Q: The target is a DUF1858 domain-containing protein from Veillonella montpellierensis: MKIRKDMPLVEALAVSPVIPEILVNYGMLCLFCNATEGVSVLEACKGHGMTESYVDDMIEDINDYLANITPEELENARDSIYASFNTYHGRM

The starting binder is a nanobody: QVQLVESGGGLVQAGGSLRLSCAASGSSFRMPIVGWYRQAPGKQRELVAAITFLGRTKYADSVKGRFTLSRDNAKNTVYLQMNSLKPEDTAVYYCNVETLRDYWGQGTQVTVSS

Computed backbone of the complex, before any changes:
Amino acid sequence: MKIRKDMPLVEALAVSPVIPEILVNYGMLCLFCNATEGVSVLEACKGHGMTESYVDDMIEDINDYLANITPEELENARDSIYASFNTYHGRM
Amino acid sequence: QVQLVESGGGLVQAGGSLRLSCAASGSSFRMPIVGWYRQAPGKQRELVAAITFLGRTKYADSVKGRFTLSRDNAKNTVYLQMNSLKPEDTAVYYCNVETLRDYWGQGTQVTVSS
């Protein structure tokens, strides 16, 4: 269960229900602005002003997290990550 | 305007402990990558420890095993627990938040007496 920066963004978003929320917290404020055009994770992140090295750090953070988390920890973390997302965006 | 608020610095005897905190003003500011840096008089600023949004950490060799970095995303706060402090740990400690650009706190003085 890994994502890659050259992977289509829509594929990465489908890897785990927490991926969208993590990307927003790293600064990808409009996840779906580029999702329909087949852009890669890296291309979408660069469109939000991220450097490639920042994207590399984010990808490593996500992949280390996914490799080491239990189903129970994922459910608890999702609640915490999702609460941050709702506070940031409010009602859409 | 984002303000990073550092706290927990002070004077402590060698072998003692301090806990530094870094918090951002405003509930909308995210802290995806947080680093603690330190600068002693006449020296260059150096990375002490860093933590990512999901909790992945790294430490300078000089502090491994003595310092522990953690975060509480609900409080939007990052903590540096400094144990077994040595006089060479004396420095101004700065919080850095890396988002799409870098943000820096004003620094907090840590002084370790022998």
């Amino acid at each position: 269960m890994k994502i890659r920066k050259d992977m289509p963004l829509v594929e990465a978003l489908a890897v785990s229900p927490v991926i969208p929320e993590i990307l927003v917290n790293y600064g990808m404020l409009c996840l779906f602005c580029n999702a329909t055009e087949g852009v890669s994770v890296l291309e979408a992140c660069k469109g939000h002003g991220m450097t490639e090295s920042y994207v590399d750090d984010m990808i490593e953070d996500i992949n280390d997290y996914l490799a080491n988390i239990t189903p129970e920890e994922l459910e608890n973390a999702r609640d915490s990550i999702y609460a941050s997302f709702n506070t940031y965006h409010g009602r859409m | 305007q984002v303000q990073l608020v550092e706290s927990g610095g002070g004077l402590v005897q060698a072998g003692g402990s301090l806990r530094l905190s870094c918090a951002a003003s405003g509930s909308s500011f995210r802290m995806p990558i947080v680093g603690w840096y330190r600068q002693a008089p006449g020296k260059q600023r150096e990375l002490v420890a860093a933590i990512t949004f999901l909790g992945r950490t790294k430490y300078a060799d000089s502090v491994k095993g003595r310092f522990t970095l953690s975060r509480d995303n609900a409080k939007n706060t990052v903590y540096l627990q400094m144990n077994s402090l040595k006089p060479e740990d004396t420095a101004v400690y700065y919080c850095n938040v890396e988002t799409l650009r870098d943000y820096w706190g004003q620094g907090t003085q840590v002084t370790v007496s022998s």

Where do they meet?

A: On target helices carrying I22, N25, Y26, Y54 and the acidic D57, E60, D61 and D64, and on neighboring loops. In the nanobody, numbered sequentially along its chain, CDR2 supplies F53 and L54 against the target's nonpolar side chains, with T52 and R56 facing the acids. CDR1 reaches target N25, Y26, Y54 and Y88, and CDR3 meets target M50 and Y54. All structures and binding effects here are computed, not measured.

Q: Is any binding penalty predicted from F53→W with E98→W?

A: Yes, a large one. In the parent sequence, binder F53 nestles against target I22, N25, Y26 and I81, while E98 in CDR3 rests on target Y54. With both tryptophans, no reliable complex emerges. The larger rings may not fit, but neither change can be blamed alone.

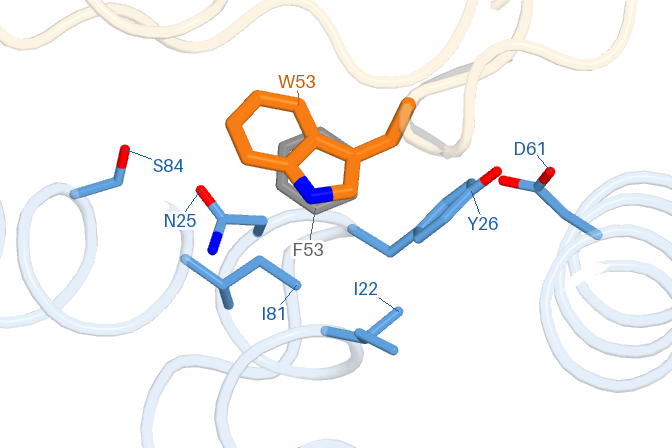
F53→W laid onto the parent's pose near target I22, N25, Y26 and I81, with the old side chain gray, the new one orange and target residues blue. These views use one predicted model apiece and draw its polar contacts as dashes; the text counts only contacts that most of the models share.

Q: Does predicted binding survive L100→I intact?

A: Yes, essentially intact. This CDR3 leucine leans on target M50, whereas isoleucine meets target G27 and G49. It looks like an even trade of nonpolar contacts, and the parent sequence keeps leucine.

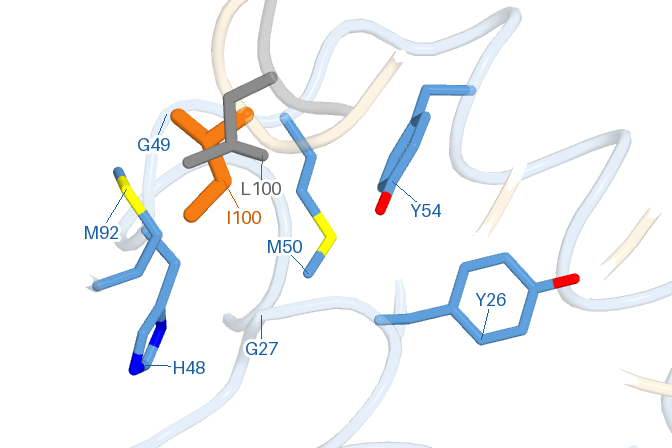
L100→I with target G27, G49 and M50.

Q: Does S27→L reduce the binder's predicted affinity?

A: No, it seems steady. Binder S27 in CDR1 only grazes target T87, and leucine finds no lasting partner. A greasy side chain presumably gains little with nothing to bury against, so serine stays.

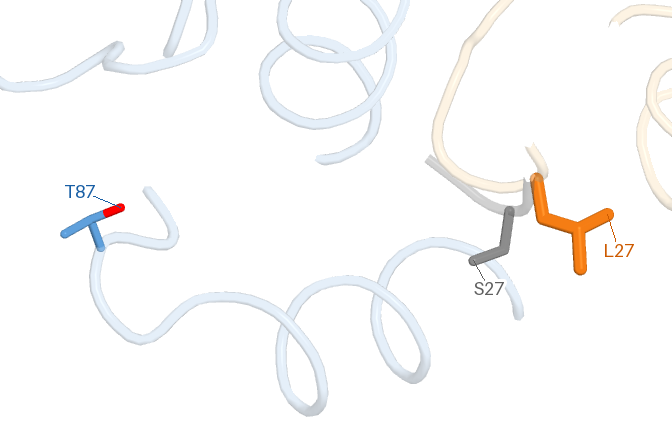
S27→L beside target T87.

Q: Does I33→W with T52→N strengthen or weaken the modelled complex?

A: It weakens it greatly. Binder I33 in CDR1 ordinarily sits against target Y26 and Y54, and binder T52 hydrogen-bonds to target D61. The candidate cannot be placed with confidence. Crowding at the tyrosines or a disturbed hydrogen bond could be responsible.

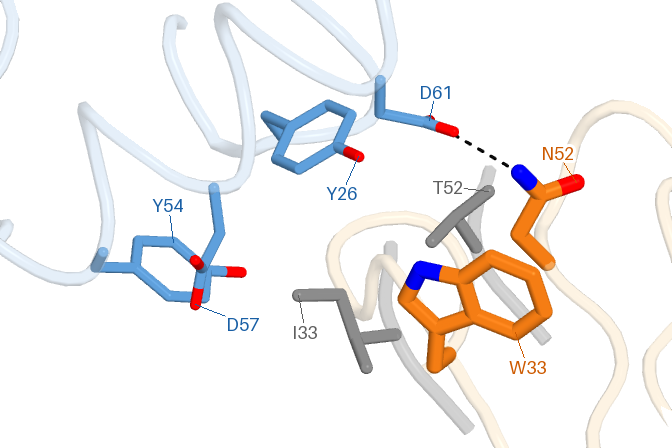
I33→W and T52→N with target Y26, Y54, D57 and D61.

Q: Any expected binding penalty from S27→E?

A: Yes, a penalty. Glutamate loses serine's faint touch on target T87, and binder F53 slips off target I22. Since leucine is tolerated here, negative charge may be unwelcome near an acidic site, though no direct contact shows this.

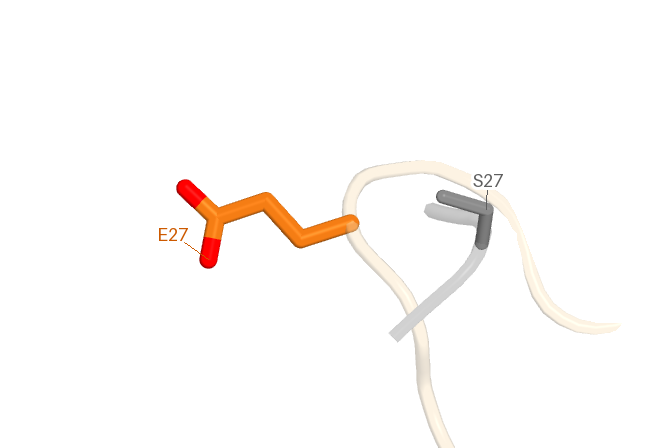
S27→E, with the old binder laid onto the new pose and no target residue close enough to draw.

Q: Does binding survive I51→L intact in the predictions?

A: Yes, and it improves. Neither side chain at this CDR2 position makes sustained contact with the target, so contacts don't explain the gain. The pose does shift, and moving the side chain's branch point may reseat the loop. This candidate becomes the parent sequence.

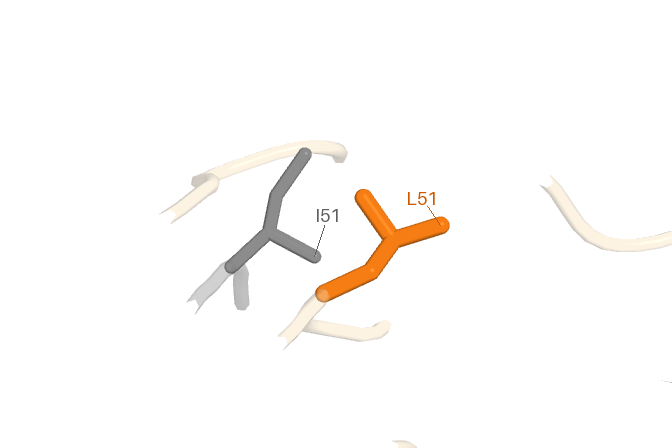
I51→L, with no target residue near enough to show.

Q: Does F53→L with L100→P reduce the computed affinity?

A: No, it seems to increase. Binder L53 retains the ring's contacts with target I22, N25 and Y26 and the backbone hydrogen bond to target D61, and adds target Y82. Binder P100 keeps target M50 and also reaches target Y54. Compact nonpolar side chains may fit these surfaces more closely, though the credit can't be divided. Both changes carry forward.

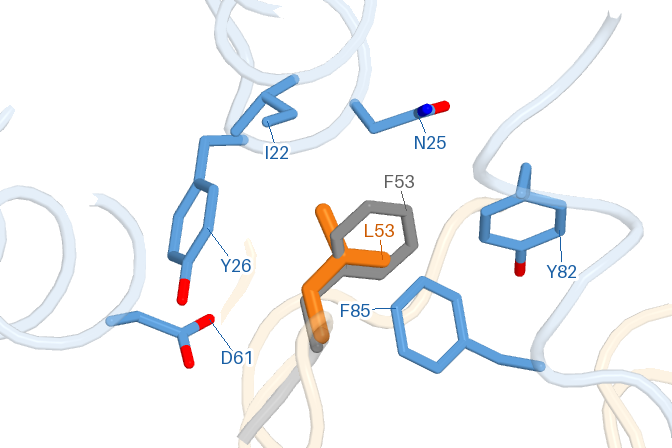
F53→L among target I22, N25, Y26, D61 and Y82.

Q: Is F29→Y with L54→S predicted to strengthen or weaken the complex?

A: To weaken it severely. Binder F29 in CDR1 merely brushes target Y82, but binder L54 nestles among target I22, D61, I62, Y65 and F85. The candidate has no dependable binding position. A small polar serine would leave that largely hydrophobic pocket unfilled, although the tyrosine may contribute too.

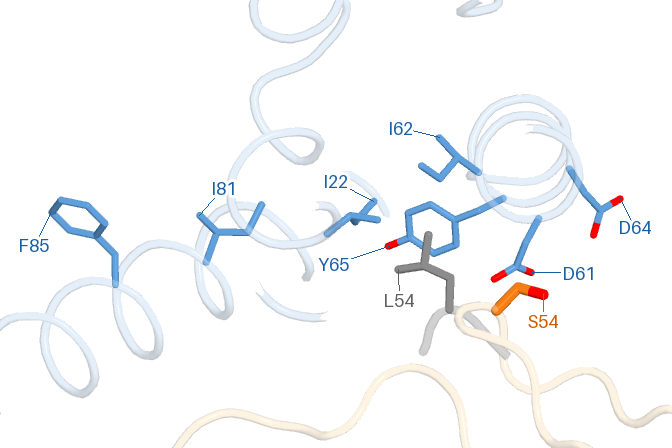
L54→S with target I22, D61, I62, Y65 and F85.

Q: Any predicted binding penalty from L54→I?

A: Yes, a penalty. Isoleucine keeps the backbone hydrogen bond to target D61 and touches target Y65 and F85, but gives up target I22 and I62 for D64. Binder R56 swaps its salt bridge from target D64 to D61, and added contacts from binder I33 and L53 don't compensate. Branching nearer the backbone probably keeps isoleucine from reaching as deep as leucine.

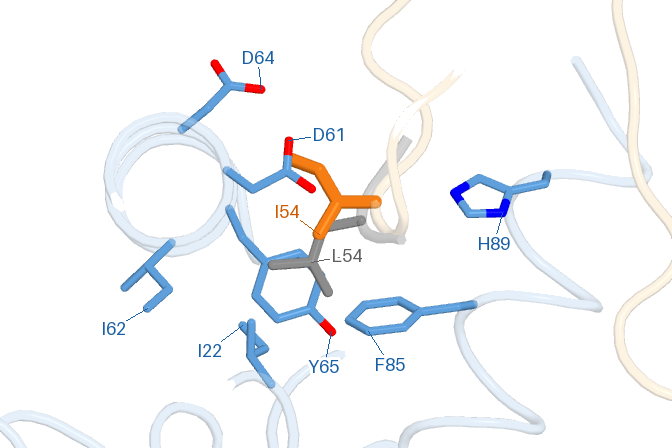
L54→I with target I22, I62, D64, Y65 and F85.

Q: Does modelled binding survive I33→S with L53→I intact?

A: No, it weakens sharply. In the parent sequence, binder I33 covers target Y26 and Y54, and L53 lies against target I22, N25, Y26 and Y82. The candidate settles into no trustworthy arrangement. Less nonpolar surface and altered branching could both spoil the fit around target Y26.

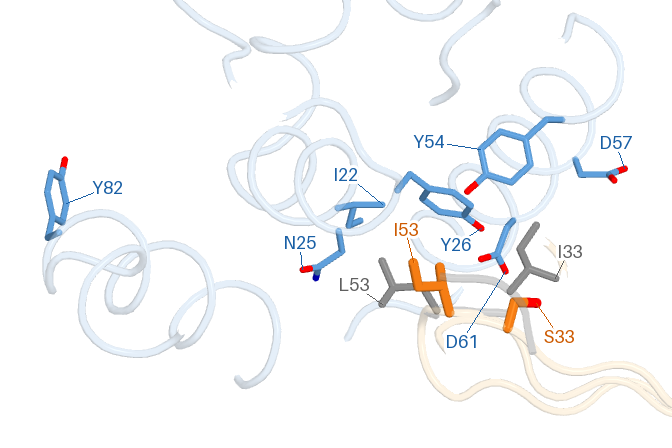
L53→I and I33→S with target I22, Y26, Y54 and Y82.

Q: Does R56→H reduce the expected affinity?

A: Yes, it seems to fall steeply. Binder R56 stretches along target E60, D61 and D64, forming salt bridges with E60 and D64. With histidine, the complex no longer takes a convincing shape. Shorter and mostly uncharged at neutral pH, histidine probably cannot serve this acidic patch.

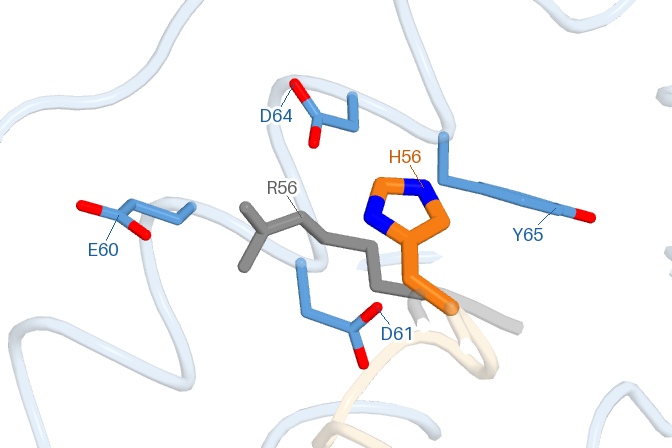
R56→H laid onto the parent's pose beside target E60, D61 and D64.

Q: Does T52→W with T99→S strengthen or weaken the computed complex?

A: It strengthens it. Binder W52 gives up threonine's hydrogen bond to target D61 and lies across target D57 and D61. Binder R56 trades its salt bridge with target D64 for one with D57 and gains a backbone hydrogen bond to D61. In CDR3, binder T99 skims target Y26, G27 and Y54, while serine skims only Y54. This candidate alone can't say which change matters, and both enter the parent sequence.

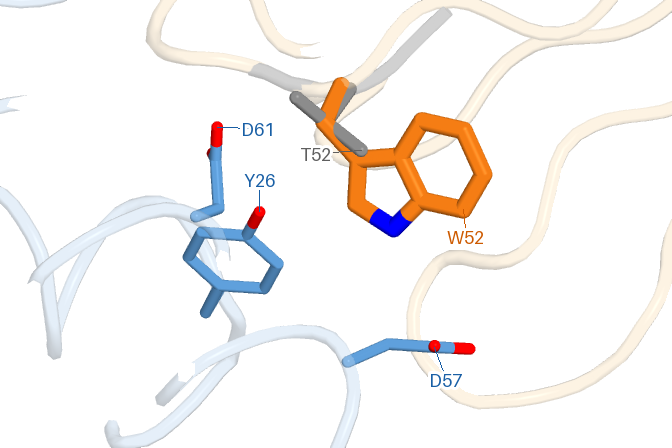
T52→W with target Y26, D57 and D61.

Q: Do the predictions show a binding penalty from I33→L with L54→F?

A: Yes, a heavy one. Binder L33 leaves target Y26 and Y54 and only grazes D57. Binder F54 stays in the pocket but exchanges target I62 for I81. Binder R56 also loses its salt bridge to target D57 and its backbone hydrogen bond to D61. Either the uncovered tyrosines or the bulkier ring could account for the drop.

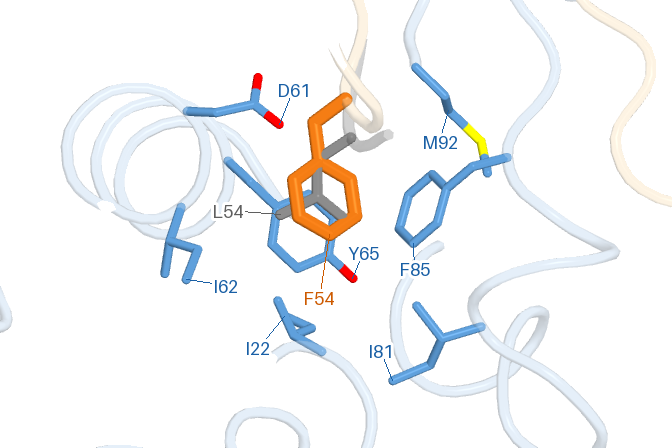
L54→F among target I22, I62, Y65, I81 and F85.

Q: Does predicted binding survive W52→T intact?

A: Yes, about unchanged. Threonine regains its hydrogen bond to target D61. Binder R56 loses the D57 salt bridge and D61 backbone bond but touches target D64 again, and framework N73 hydrogen-bonds to target Y82. The arrangements seem equivalent, suggesting that the earlier gain doesn't depend on tryptophan and may owe more to binder S99, whose slight contact doesn't explain it. The parent sequence keeps W52.

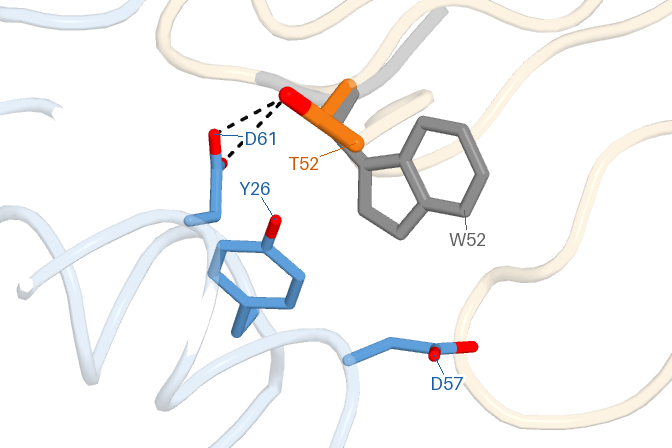
W52→T with target Y26, D57 and D61.

Q: Does L54→F with R56→W reduce the modelled affinity?

A: Yes, it seems to decrease greatly. Binder L54 normally fills its pocket while R56 pairs with target D57 and E60, and replacing both leaves no credible complex. Tryptophan cannot form those salt bridges, which fits the histidine result, but phenylalanine may add to the cost.

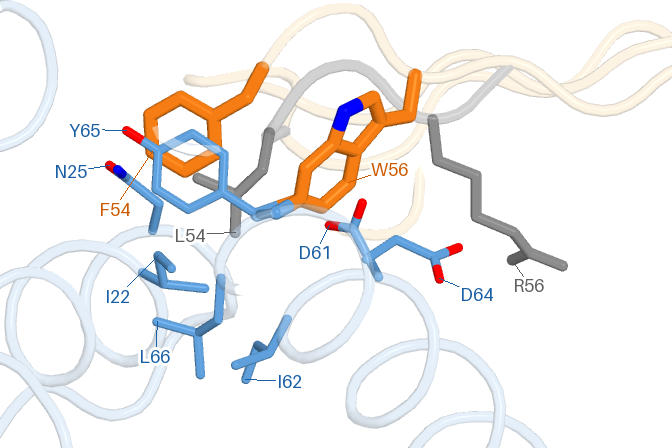
L54→F and R56→W with target I22, D61, I62, D64 and Y65.

Q: Is L54→N expected to strengthen or weaken the complex?

A: To weaken it drastically. Leucine's contacts with target I22, I62, Y65 and F85 give way to an uncertain placement of the whole binder. Asparagine is close to leucine in size and shape, so the likely problem is burying a polar amide among hydrophobic side chains.

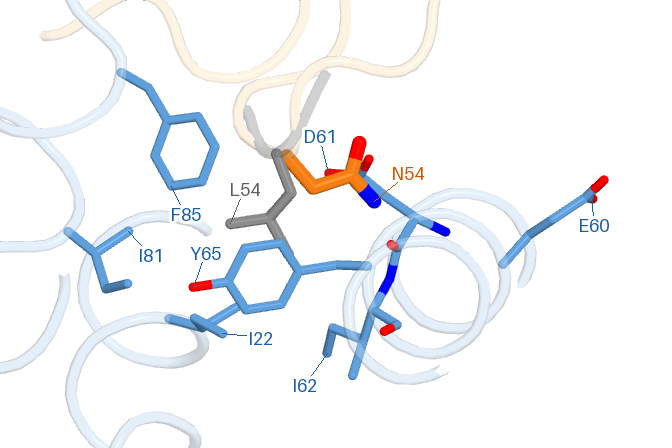
L54→N laid onto the parent's pose among target I22, I62, Y65 and F85.

Q: Any computed binding penalty from F29→M?

A: None, and no bonus either. Binder F29 has only a glancing contact with target Y82, and methionine has no persistent one. The ring seems to add little to the interface. The parent sequence keeps it.

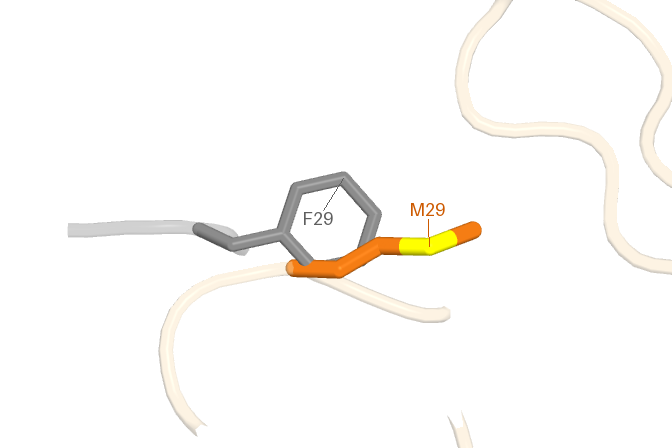
F29→M, with no target residue close enough to draw.

Q: Does binding survive P32→F intact in the model?

A: No, it weakens greatly. Binder P32 in CDR1 sits against target Y26, and with phenylalanine no well-defined complex appears. The large ring may crowd that tyrosine, or the loop may need proline's rigidity.

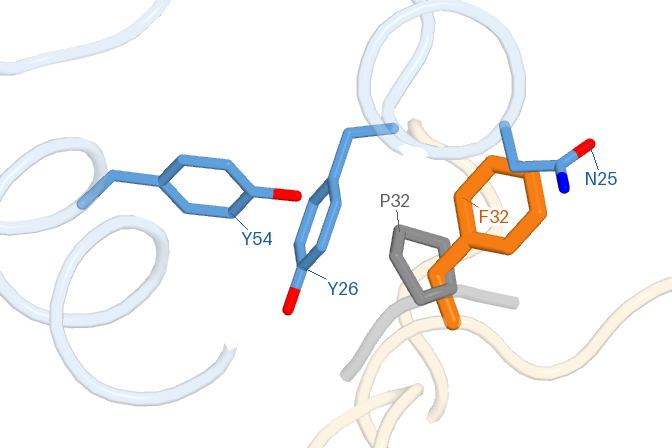
P32→F with target N25, Y26 and Y54.

Q: Which sequence is best overall?

A: The one carrying I51→L, T52→W, F53→L, T99→S and L100→P, predicted to bind far better than the start and with a confidently modelled interface: QVQLVESGGGLVQAGGSLRLSCAASGSSFRMPIVGWYRQAPGKQRELVAALWLLGRTKYADSVKGRFTLSRDNAKNTVYLQMNSLKPEDTAVYYCNVESPRDYWGQGTQVTVSS

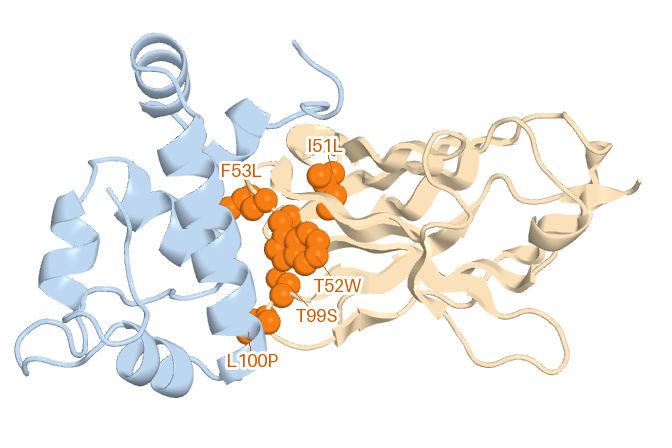
The whole final complex, with the target pale blue, the binder pale orange and side chains that differ from the start as orange spheres.

Q: What does this target want from a binder?

A: The predictions favor a CDR2 that pairs snug hydrophobic contacts with positive charge. Binder position 54 wants leucine in the pocket of target I22, I62, Y65 and F85, where even isoleucine does worse. Position 56 wants arginine's reach and charge beside target D57 and E60. The backbone at binder 53, 54 and 56 hydrogen-bonds to target D61. Leucine is also favored at binder 51, apparently indirectly, while 52 accepts threonine or tryptophan.

Around target Y26 and Y54, the predictions favor compact nonpolar side chains: binder P32, I33, L53 and P100, though the evidence for the last three comes from paired changes. Binder R30 hydrogen-bonds to target N25, and framework T68, R71, N73 and N76 extend the modelled interface along the target stretch from Y82 to H89.

They argue against a polar side chain at binder 54, loss of arginine at 56, a bulky ring at 32 and glutamate at 27. Every candidate that replaces binder I33 also fares badly, always alongside another change, so keeping that isoleucine is the cautious choice.